The target is small ribosomal subunit protein uS8 from a Candidatus Parcubacteria bacterium.

Target sequence: MNHGISQIINNLKTANIAGKEKTTFGFSKFRKSILDKLSDLGFVSNVKVTGAVPIQYIEVSLVYETDGKPKIAGVQQLSKYSRRVYGSYREAHQVKNGYGALLVSTPKGVLTDREVRAQKIGGEFLFKIW

Starting minibinder: HDDDEDDDGQPDVPEERFQRIVRRSFRLLLRVQRRARRRGESVEEAVSDFGERLIDILTFILSLRQRRRAARLLQALYDAAQ

Structure prediction before any mutation:
Amino acid sequence: MNHGISQIINNLKTANIAGKEKTTFGFSKFRKSILDKLSDLGFVSNVKVTGAVPIQYIEVSLVYETDGKPKIAGVQQLSKYSRRVYGSYREAHQVKNGYGALLVSTPKGVLTDREVRAQKIGGEFLFKIW
Amino acid sequence: HDDDEDDDGQPDVPEERFQRIVRRSFRLLLRVQRRARRRGESVEEAVSDFGERLIDILTFILSLRQRRRAARLLQALYDAAQ
């Protein structure tokens, strides 16, 4: 069962509201995959795994615009523990006219709407971010 | 200052319960390690996967302060057992 999406969204939202430079997550491969993709998209930075087995963490830096506002303007969760949402690459539409992204869990890893359309691969639609 | 940032508003559990949780977590960790060895699987991956599940469970049970303390104790116990 995967509750990781809500935890990631809530953690980032709380840290942004508090104006923090960094925030920390409990490590999981799934969380790491999502955060790496968010870093590639510029919504977070400096994704780093810290700690040692058995319990590790992921530390990320939050990104702010020059006016001090968070780079993350909004997030819309799609898949929840109680209701998973799946779709084909044809259903992975642009977010905010291409300025945002939809994150999709696929057999090839966590991909964006653009990537799933390019690769013609479907998956679980996790959340939109802009 | 920084200690206040570790407070997530969740109350600490009593020390006796905290110690039981850590001991049980350590026993389960050793079981995971032994099972991986028996099956010829990667011990590192099995221990890491257990840690992923464990930190989520501890988040519902322990305060942020206690979760961090538990992580340090479990690492020390695991290292000593190697």

Every structure and binding effect described here, however plausible, is computed rather than measured.

## Round 1: S48G, D49F, E52K, Q75Y

Binder Ser48 grazes the target around Pro54, Asp49 pairs with target Lys29, Glu52 lies against Phe27 and Ser28 while hydrogen-bonding to the Lys29 backbone, and Gln75 rests on Ala52. Predicted binding by the variant falls far below that of the starting design, our template. No reliable pose emerges. Replacing two acids near a target lysine, one with another lysine, probably hurts.

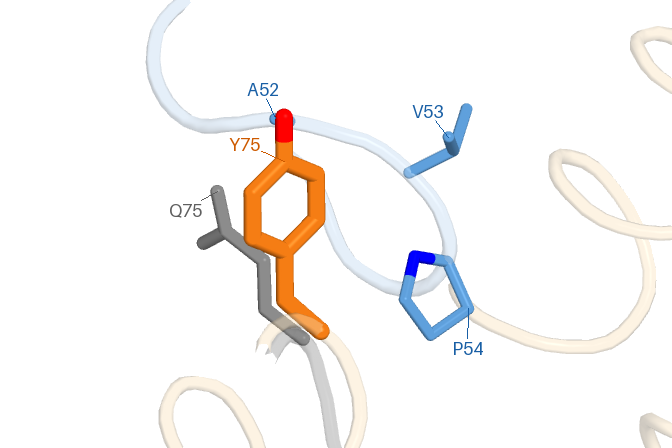
Q75Y overlaid on the template's pose near target Ala52, Val53 and Pro54, with the old side chain gray, the new orange and target residues blue. The close-ups each come from a single predicted structure, whose polar contacts are dashed; the description keeps to bonds found in a majority of the models.

## Round 2: G51Y, L54F

Binder Gly51 sits lightly against target Pro54 and Ile55, and Leu54 contacts that same isoleucine. Put simply, these substitutions are predicted to make the binder stick far less tightly. The model cannot place it convincingly, perhaps because two aromatic rings crowd a close approach.

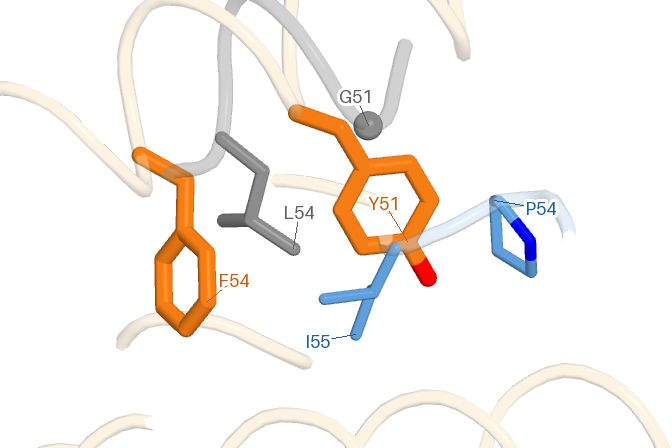
G51Y and L54F beside target Pro54 and Ile55.

## Round 3: D49S, Q75I

These remove the binder's acidic partner for target Lys29 and change the residue resting on Ala52. Carrying both, the binder is expected to bind worse than the template. Its placement is uncertain, and the missing salt bridge is only one possible cause.

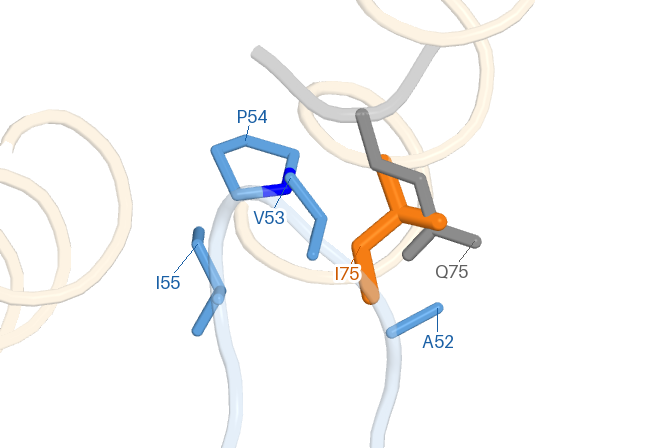
Q75I near target Ala52, Val53, Pro54 and Ile55.

## Round 4: S48Y, E52S, I55V, R68V

Binder Ser48 and Glu52 lie by target Phe27, binder Ile55 meets target Gly26, Ile55 and Tyr57, and Arg68 brushes Tyr57. Computed binding resembles the template's, but in a different pose. Binder Tyr48 and Ser52 now hydrogen-bond to target Asn10, Val55 skims Thr14, and Val68 meets Ala18. One set of contacts seems to replace another without gain, so the template stays.

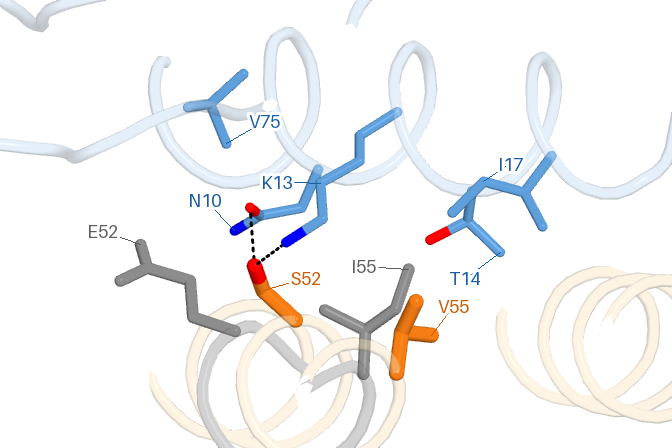
E52S and I55V in the new pose, with the old binder overlaid, near target Asn10, Lys13, Thr14 and Ile17.

## Round 5: S48G, I55M, L58K, Y78F

Binder Ser48 grazes the Pro54 loop, Ile55 and, more faintly, Leu58 touch target Ile55, and Tyr78 leans on Val53. The substitutions are predicted to loosen the binder's grip greatly. No dependable pose results. Glycine may weaken the helix, and lysine may suit its nonpolar neighbor poorly.

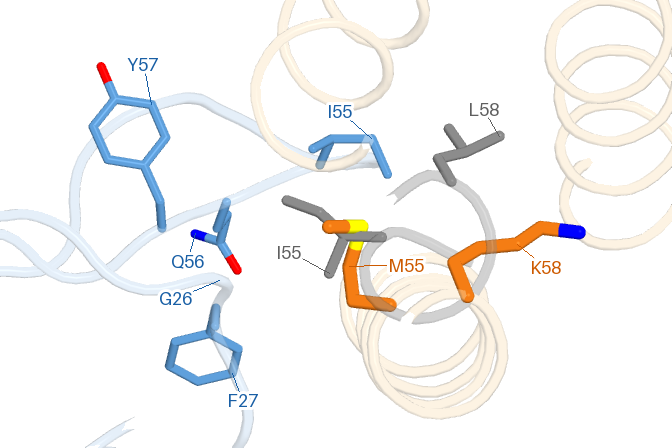
I55M and L58K near target Gly26, Phe27, Ile55 and Tyr57.

## Round 6: Q10M, Q33H, E52M, I57R

Of these binder residues, only Glu52 has steady contacts, along target Phe27 to Lys29. Carrying all four substitutions, the binder is predicted to bind far better, and it becomes the template.

The pose shifts, and Met52 nestles against target Gly26, Phe27, Ile55 and Tyr57. Binder Glu44 reaches target Val53, while Asp49 loses its salt bridge. A flexible, nonpolar side chain plausibly suits this patch better than a carboxylate, though the other three substitutions, still without steady contacts, could contribute.

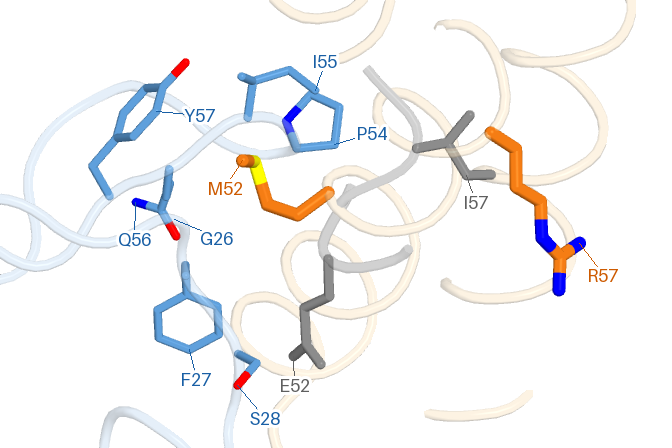
E52M and I57R with target Gly26, Phe27, Ile55 and Tyr57.

## Round 7: E16A, R67I

Neither binder Glu16 nor Arg67 touches the target steadily. Modelled binding by the variant far surpasses the template's, so both substitutions are carried forward.

Ile67 only skims target Thr24, but the pose shifts again: binder Asp6 pairs with target Lys22, Met52 reaches Arg31, and binder Ile55 gains Phe25. The substituted residues' own contacts cannot explain the gain. Removing an arginine may ease the approach to a lysine-rich surface.

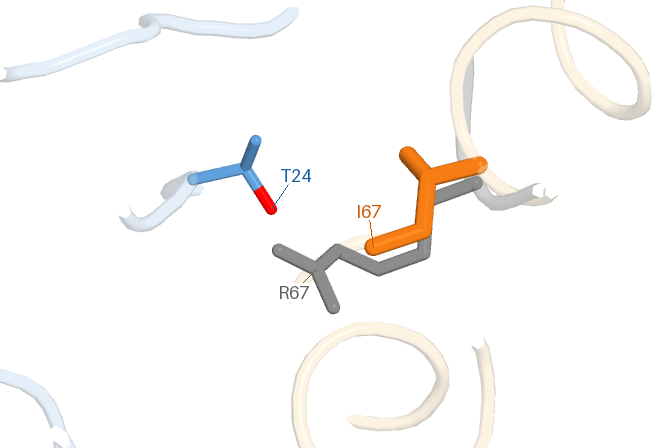
R67I near target Thr24, with the old binder overlaid on the new pose.

## Round 8: L29V, S48F, M52E, R68F

Binder Leu29 and, lightly, Ser48 touch target Pro54, Met52 covers Gly26, Phe27 and Arg31, and Arg68 pairs with Glu59 while sitting near the like-charged Lys22. Put simply, the model expects this binder to stick much less tightly. It finds no convincing pose, perhaps because nonpolar packing and a salt bridge are surrendered together.

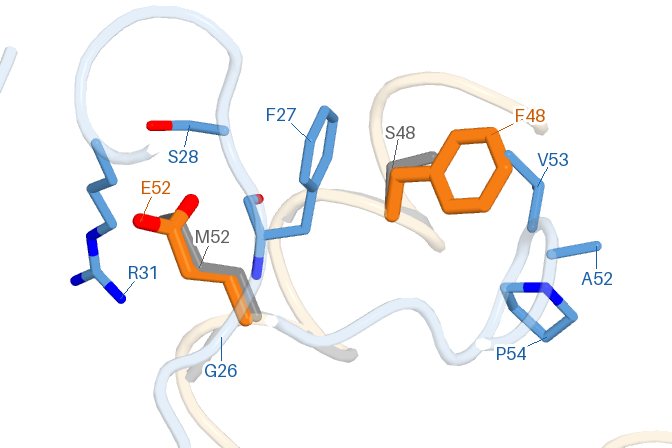
M52E and S48F overlaid on the template's pose near target Gly26, Phe27, Arg31 and Pro54.

## Round 9: G51A, D56E

Binder Gly51 grazes target Pro54 and Ile55, while Asp56 touches Gln7, hydrogen-bonds to the Gly26 backbone and pairs with Arg31. With these substitutions, the binder is predicted to bind far worse than the template.

Ala51 presses on target Pro54, Glu56 keeps only the salt bridge, and binder Ile55 loses target Phe25 and Ile55. Each substitution adds just one carbon, which may be enough to lever the helix out of its seat.

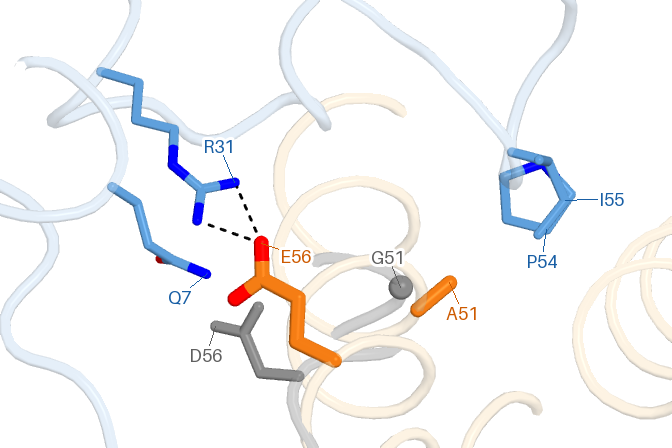
D56E and G51A near target Gln7, Arg31, Pro54 and Ile55, with the old binder overlaid on the new pose.

## Round 10: G51V, M52E, T59A, I67R

Binder Gly51 faces target Pro54, Met52 covers Phe27, Thr59 hydrogen-bonds to the side chain and backbone of Thr24, and Ile67 skims that threonine. Predicted binding trails the template's by a wide margin. No trustworthy pose remains. The variant reverses two adopted substitutions and adds bulk at 51, so blame cannot be apportioned.

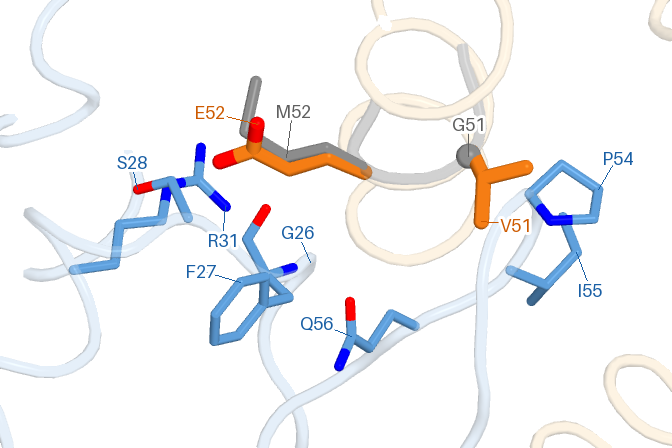
M52E and G51V overlaid on the template's pose near target Phe27, Arg31, Pro54 and Ile55.

## Round 11: D7P, D56S

Binder Asp7 brushes target Glu21, and Asp56 engages Gln7, Gly26 and Arg31. The pair is predicted to leave the binder sticking much as before, and the template stays. Pro7 grazes target Glu21 and Lys22, and Ser56 hydrogen-bonds to Arg31. A short polar group apparently can stand in for the charge at 56.

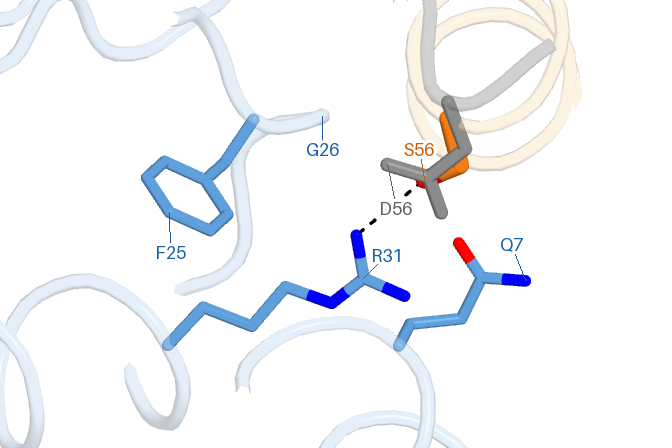
D56S with target Gln7, Phe25, Gly26 and Arg31.

## Round 12: D8S, G51V, M52F, Y78K

Binder Asp8 rests on target Lys20, Gly51 and Tyr78 adjoin Pro54, and Met52 covers Gly26, Phe27 and Arg31. Carrying these substitutions, the binder is expected to bind far worse.

Ser8 hardly reaches target Lys20, though Phe52 keeps the methionine's partners and Lys78 still meets Pro54. Val51 now contacts target Ile55, which loses binder Ile55 and Ala71. The valine may act as a wedge, displacing better packing.

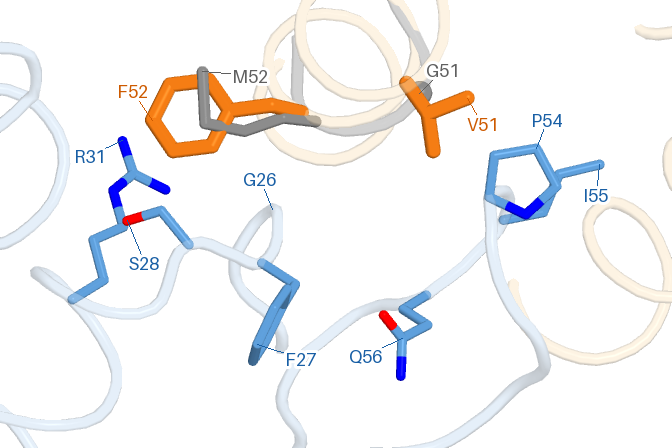
M52F and G51V among target Gly26, Phe27, Arg31, Pro54 and Ile55.

## Round 13: E44D, G51D

Binder Glu44 lies against target Val53, and Gly51 grazes Pro54 and Ile55. Computed binding by the variant drops far below the template's. No pose is well supported, plausibly because Asp51 puts both bulk and charge against nonpolar residues, although shortening residue 44 may also matter.

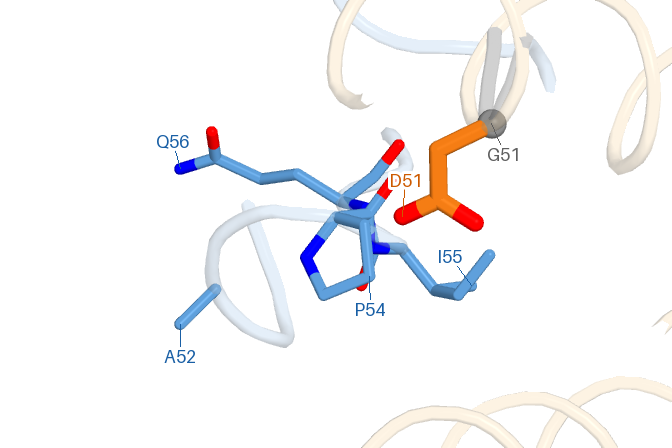
G51D overlaid on the template's pose by target Pro54 and Ile55.

## Round 14: L64F, L74E

Binder Leu64 lies against target Lys22, and Leu74 against Ile55. Put simply, these substitutions are predicted to weaken its hold greatly. The binder relocates, with Phe64 on target Lys69 and Pro70, and Glu74 hydrogen-bonding to Asn10. A carboxylate beside target Ile55 may make the original pose unfavorable.

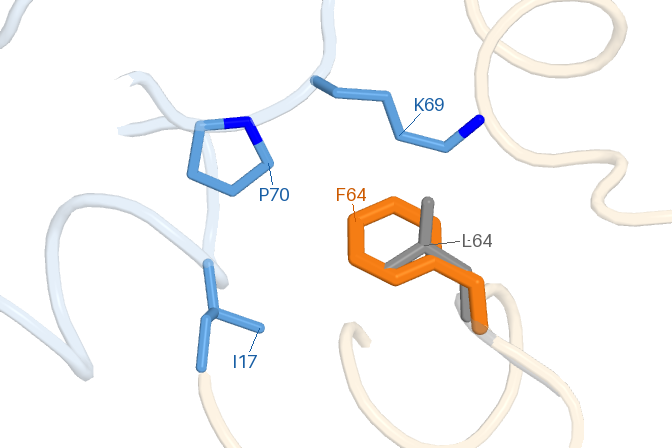
L64F near target Ile17, Lys69 and Pro70, with the old binder overlaid on the new pose.

## Round 15: V47L, I55F, I67S, Q75Y

Binder Val47 touches target Pro54, binder Ile55 sits among target Phe25, Gly26, Ile55 and Tyr57, Ile67 skims Thr24, and Gln75 hydrogen-bonds to the Val53 backbone. So substituted, the binder is predicted to bind worse than the template.

Leu47 adds target Val53, Phe55 trades target Ile55 for Thr24, Ser67 has no steady partner, and Tyr75 gives up the hydrogen bond to rest on Ala52. Binder Thr59 also loses its bonds to Thr24, suggesting that the larger ring disturbs the fit along this strand.

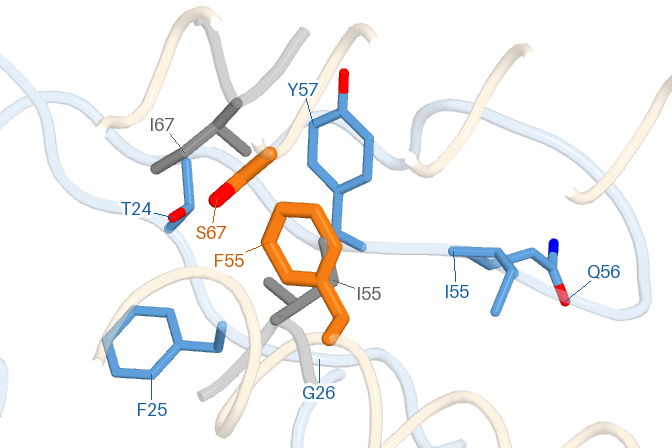
I55F and I67S near target Thr24, Phe25, Gly26, Ile55 and Tyr57.

## Round 16: E44L, V47A

Binder Glu44 and Val47 contact target Val53 and Pro54, respectively. Predicted binding resembles that of the template, which is retained. Leu44 only brushes Val53 and Ala47 still meets Pro54, while binder Ala71 and Leu74 slip off target Ile55. This edge of the interface seems forgiving.

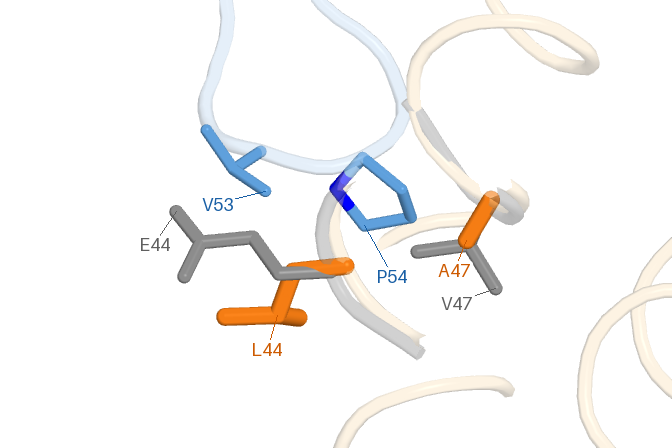
V47A and E44L beside target Val53 and Pro54.

## Round 17: D8Q, G51E, D56Y, A71L

Binder Asp8 touches target Lys20, Gly51 faces Pro54, Asp56 pairs with Arg31, and Ala71 tucks against Ile55 and Tyr57. The model expects these substitutions to make the binder stick far less tightly. It offers no credible pose, and enlarging three small interface residues at once probably overfills the site.

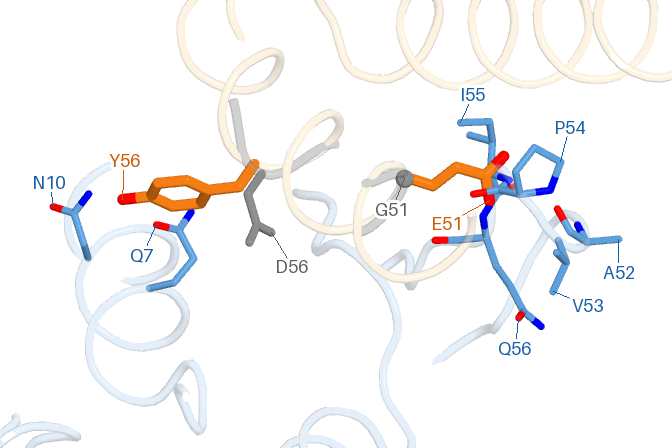
D56Y and G51E overlaid on the template's pose near target Gln7, Asn10, Pro54 and Ile55.

## Round 18: D7G, V13I, L28R, D79N

Binder Asp7 brushes target Glu21, and the other three have no steady contacts. Carrying all four substitutions, the binder is predicted to bind like the template, which stays. Gly7 forms backbone hydrogen bonds with target Glu21 and Lys22, possibly offsetting the loss of binder Asp6's salt bridge. The others remain out of steady contact.

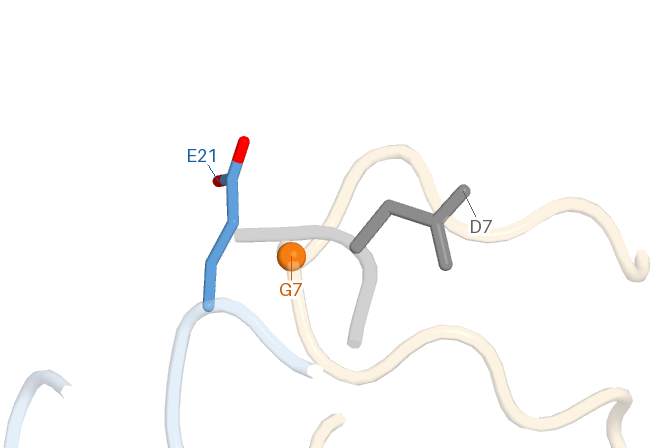
D7G beside target Glu21.

## Round 19: D6P, T59V

Binder Asp6 pairs with target Lys22, and Thr59 hydrogen-bonds to Thr24. Modelled binding by the variant is about level with the template's, so neither substitution is kept. Pro6 has no steady partner, while Val59, shaped much like threonine, rests against Thr24. Fit may matter more here than the hydroxyl, and the salt bridge looks dispensable.

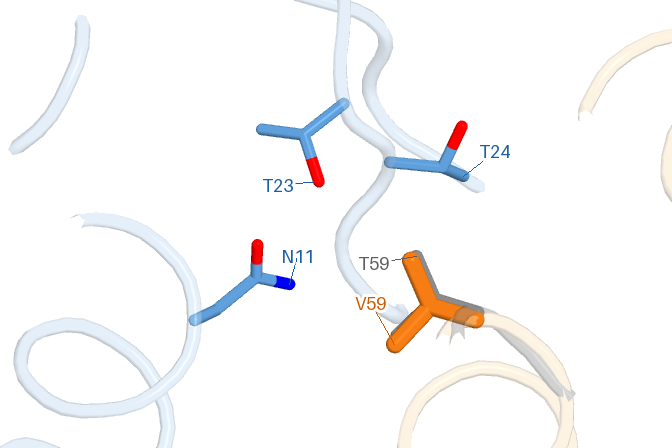
T59V near target Asn11, Thr23 and Thr24.

## What the target wants

The best design comes from round 7 and carries Q10M, E16A, Q33H, E52M, I57R and R67I. Its predicted binding is far better than the starting design's, with a confidently modelled interface.

Final sequence: HDDDEDDDGMPDVPEARFQRIVRRSFRLLLRVHRRARRRGESVEEAVSDFGMRLIDRLTFILSLRQIRRAARLLQALYDAAQ

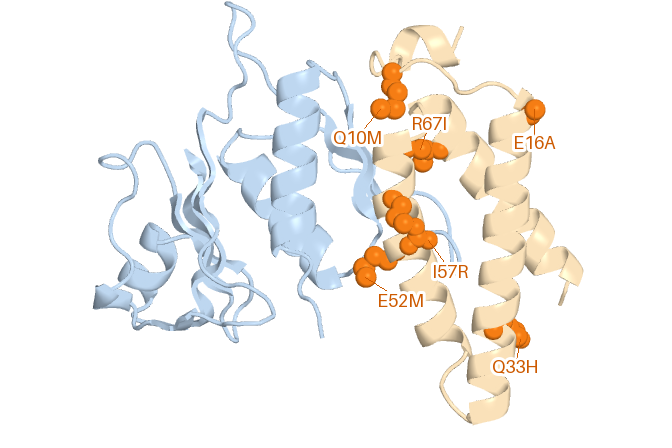
The final complex, with the target pale blue, the binder pale orange and side chains that differ from the start as orange spheres.

The predictions favor close, largely nonpolar packing across target Phe25 to Phe27, Val53 to Ile55, and Tyr57. The binder's third helix supplies Met52 and Ile55 at the center, with Gly51 apparently leaving room for the target's loop. Binder Ala71 and Leu74 close around target Ile55, while Leu29, Val47 and Tyr78 meet Pro54. Binder Phe60 and Leu64 extend the contact to target Thr14 and Lys22.

Around this core, the models favor a short polar residue at binder position 56, aspartate or serine, facing target Arg31, and threonine or valine at 59 against Thr24. The best design also uses Gln75 to hydrogen-bond to the target's Val53 backbone and Arg68 to pair with Glu59. Binder positions 6, 7, 44 and 47 appear tolerant.

Above all, the predictions argue against a side chain at binder position 51, since every variant with one fares far worse. They also discourage acids at 52 and 74, a return to arginine at 67, and added bulk at 55, 56 or 71. Because substitutions always come in groups, these preferences are inferences, firmest where the pattern repeats.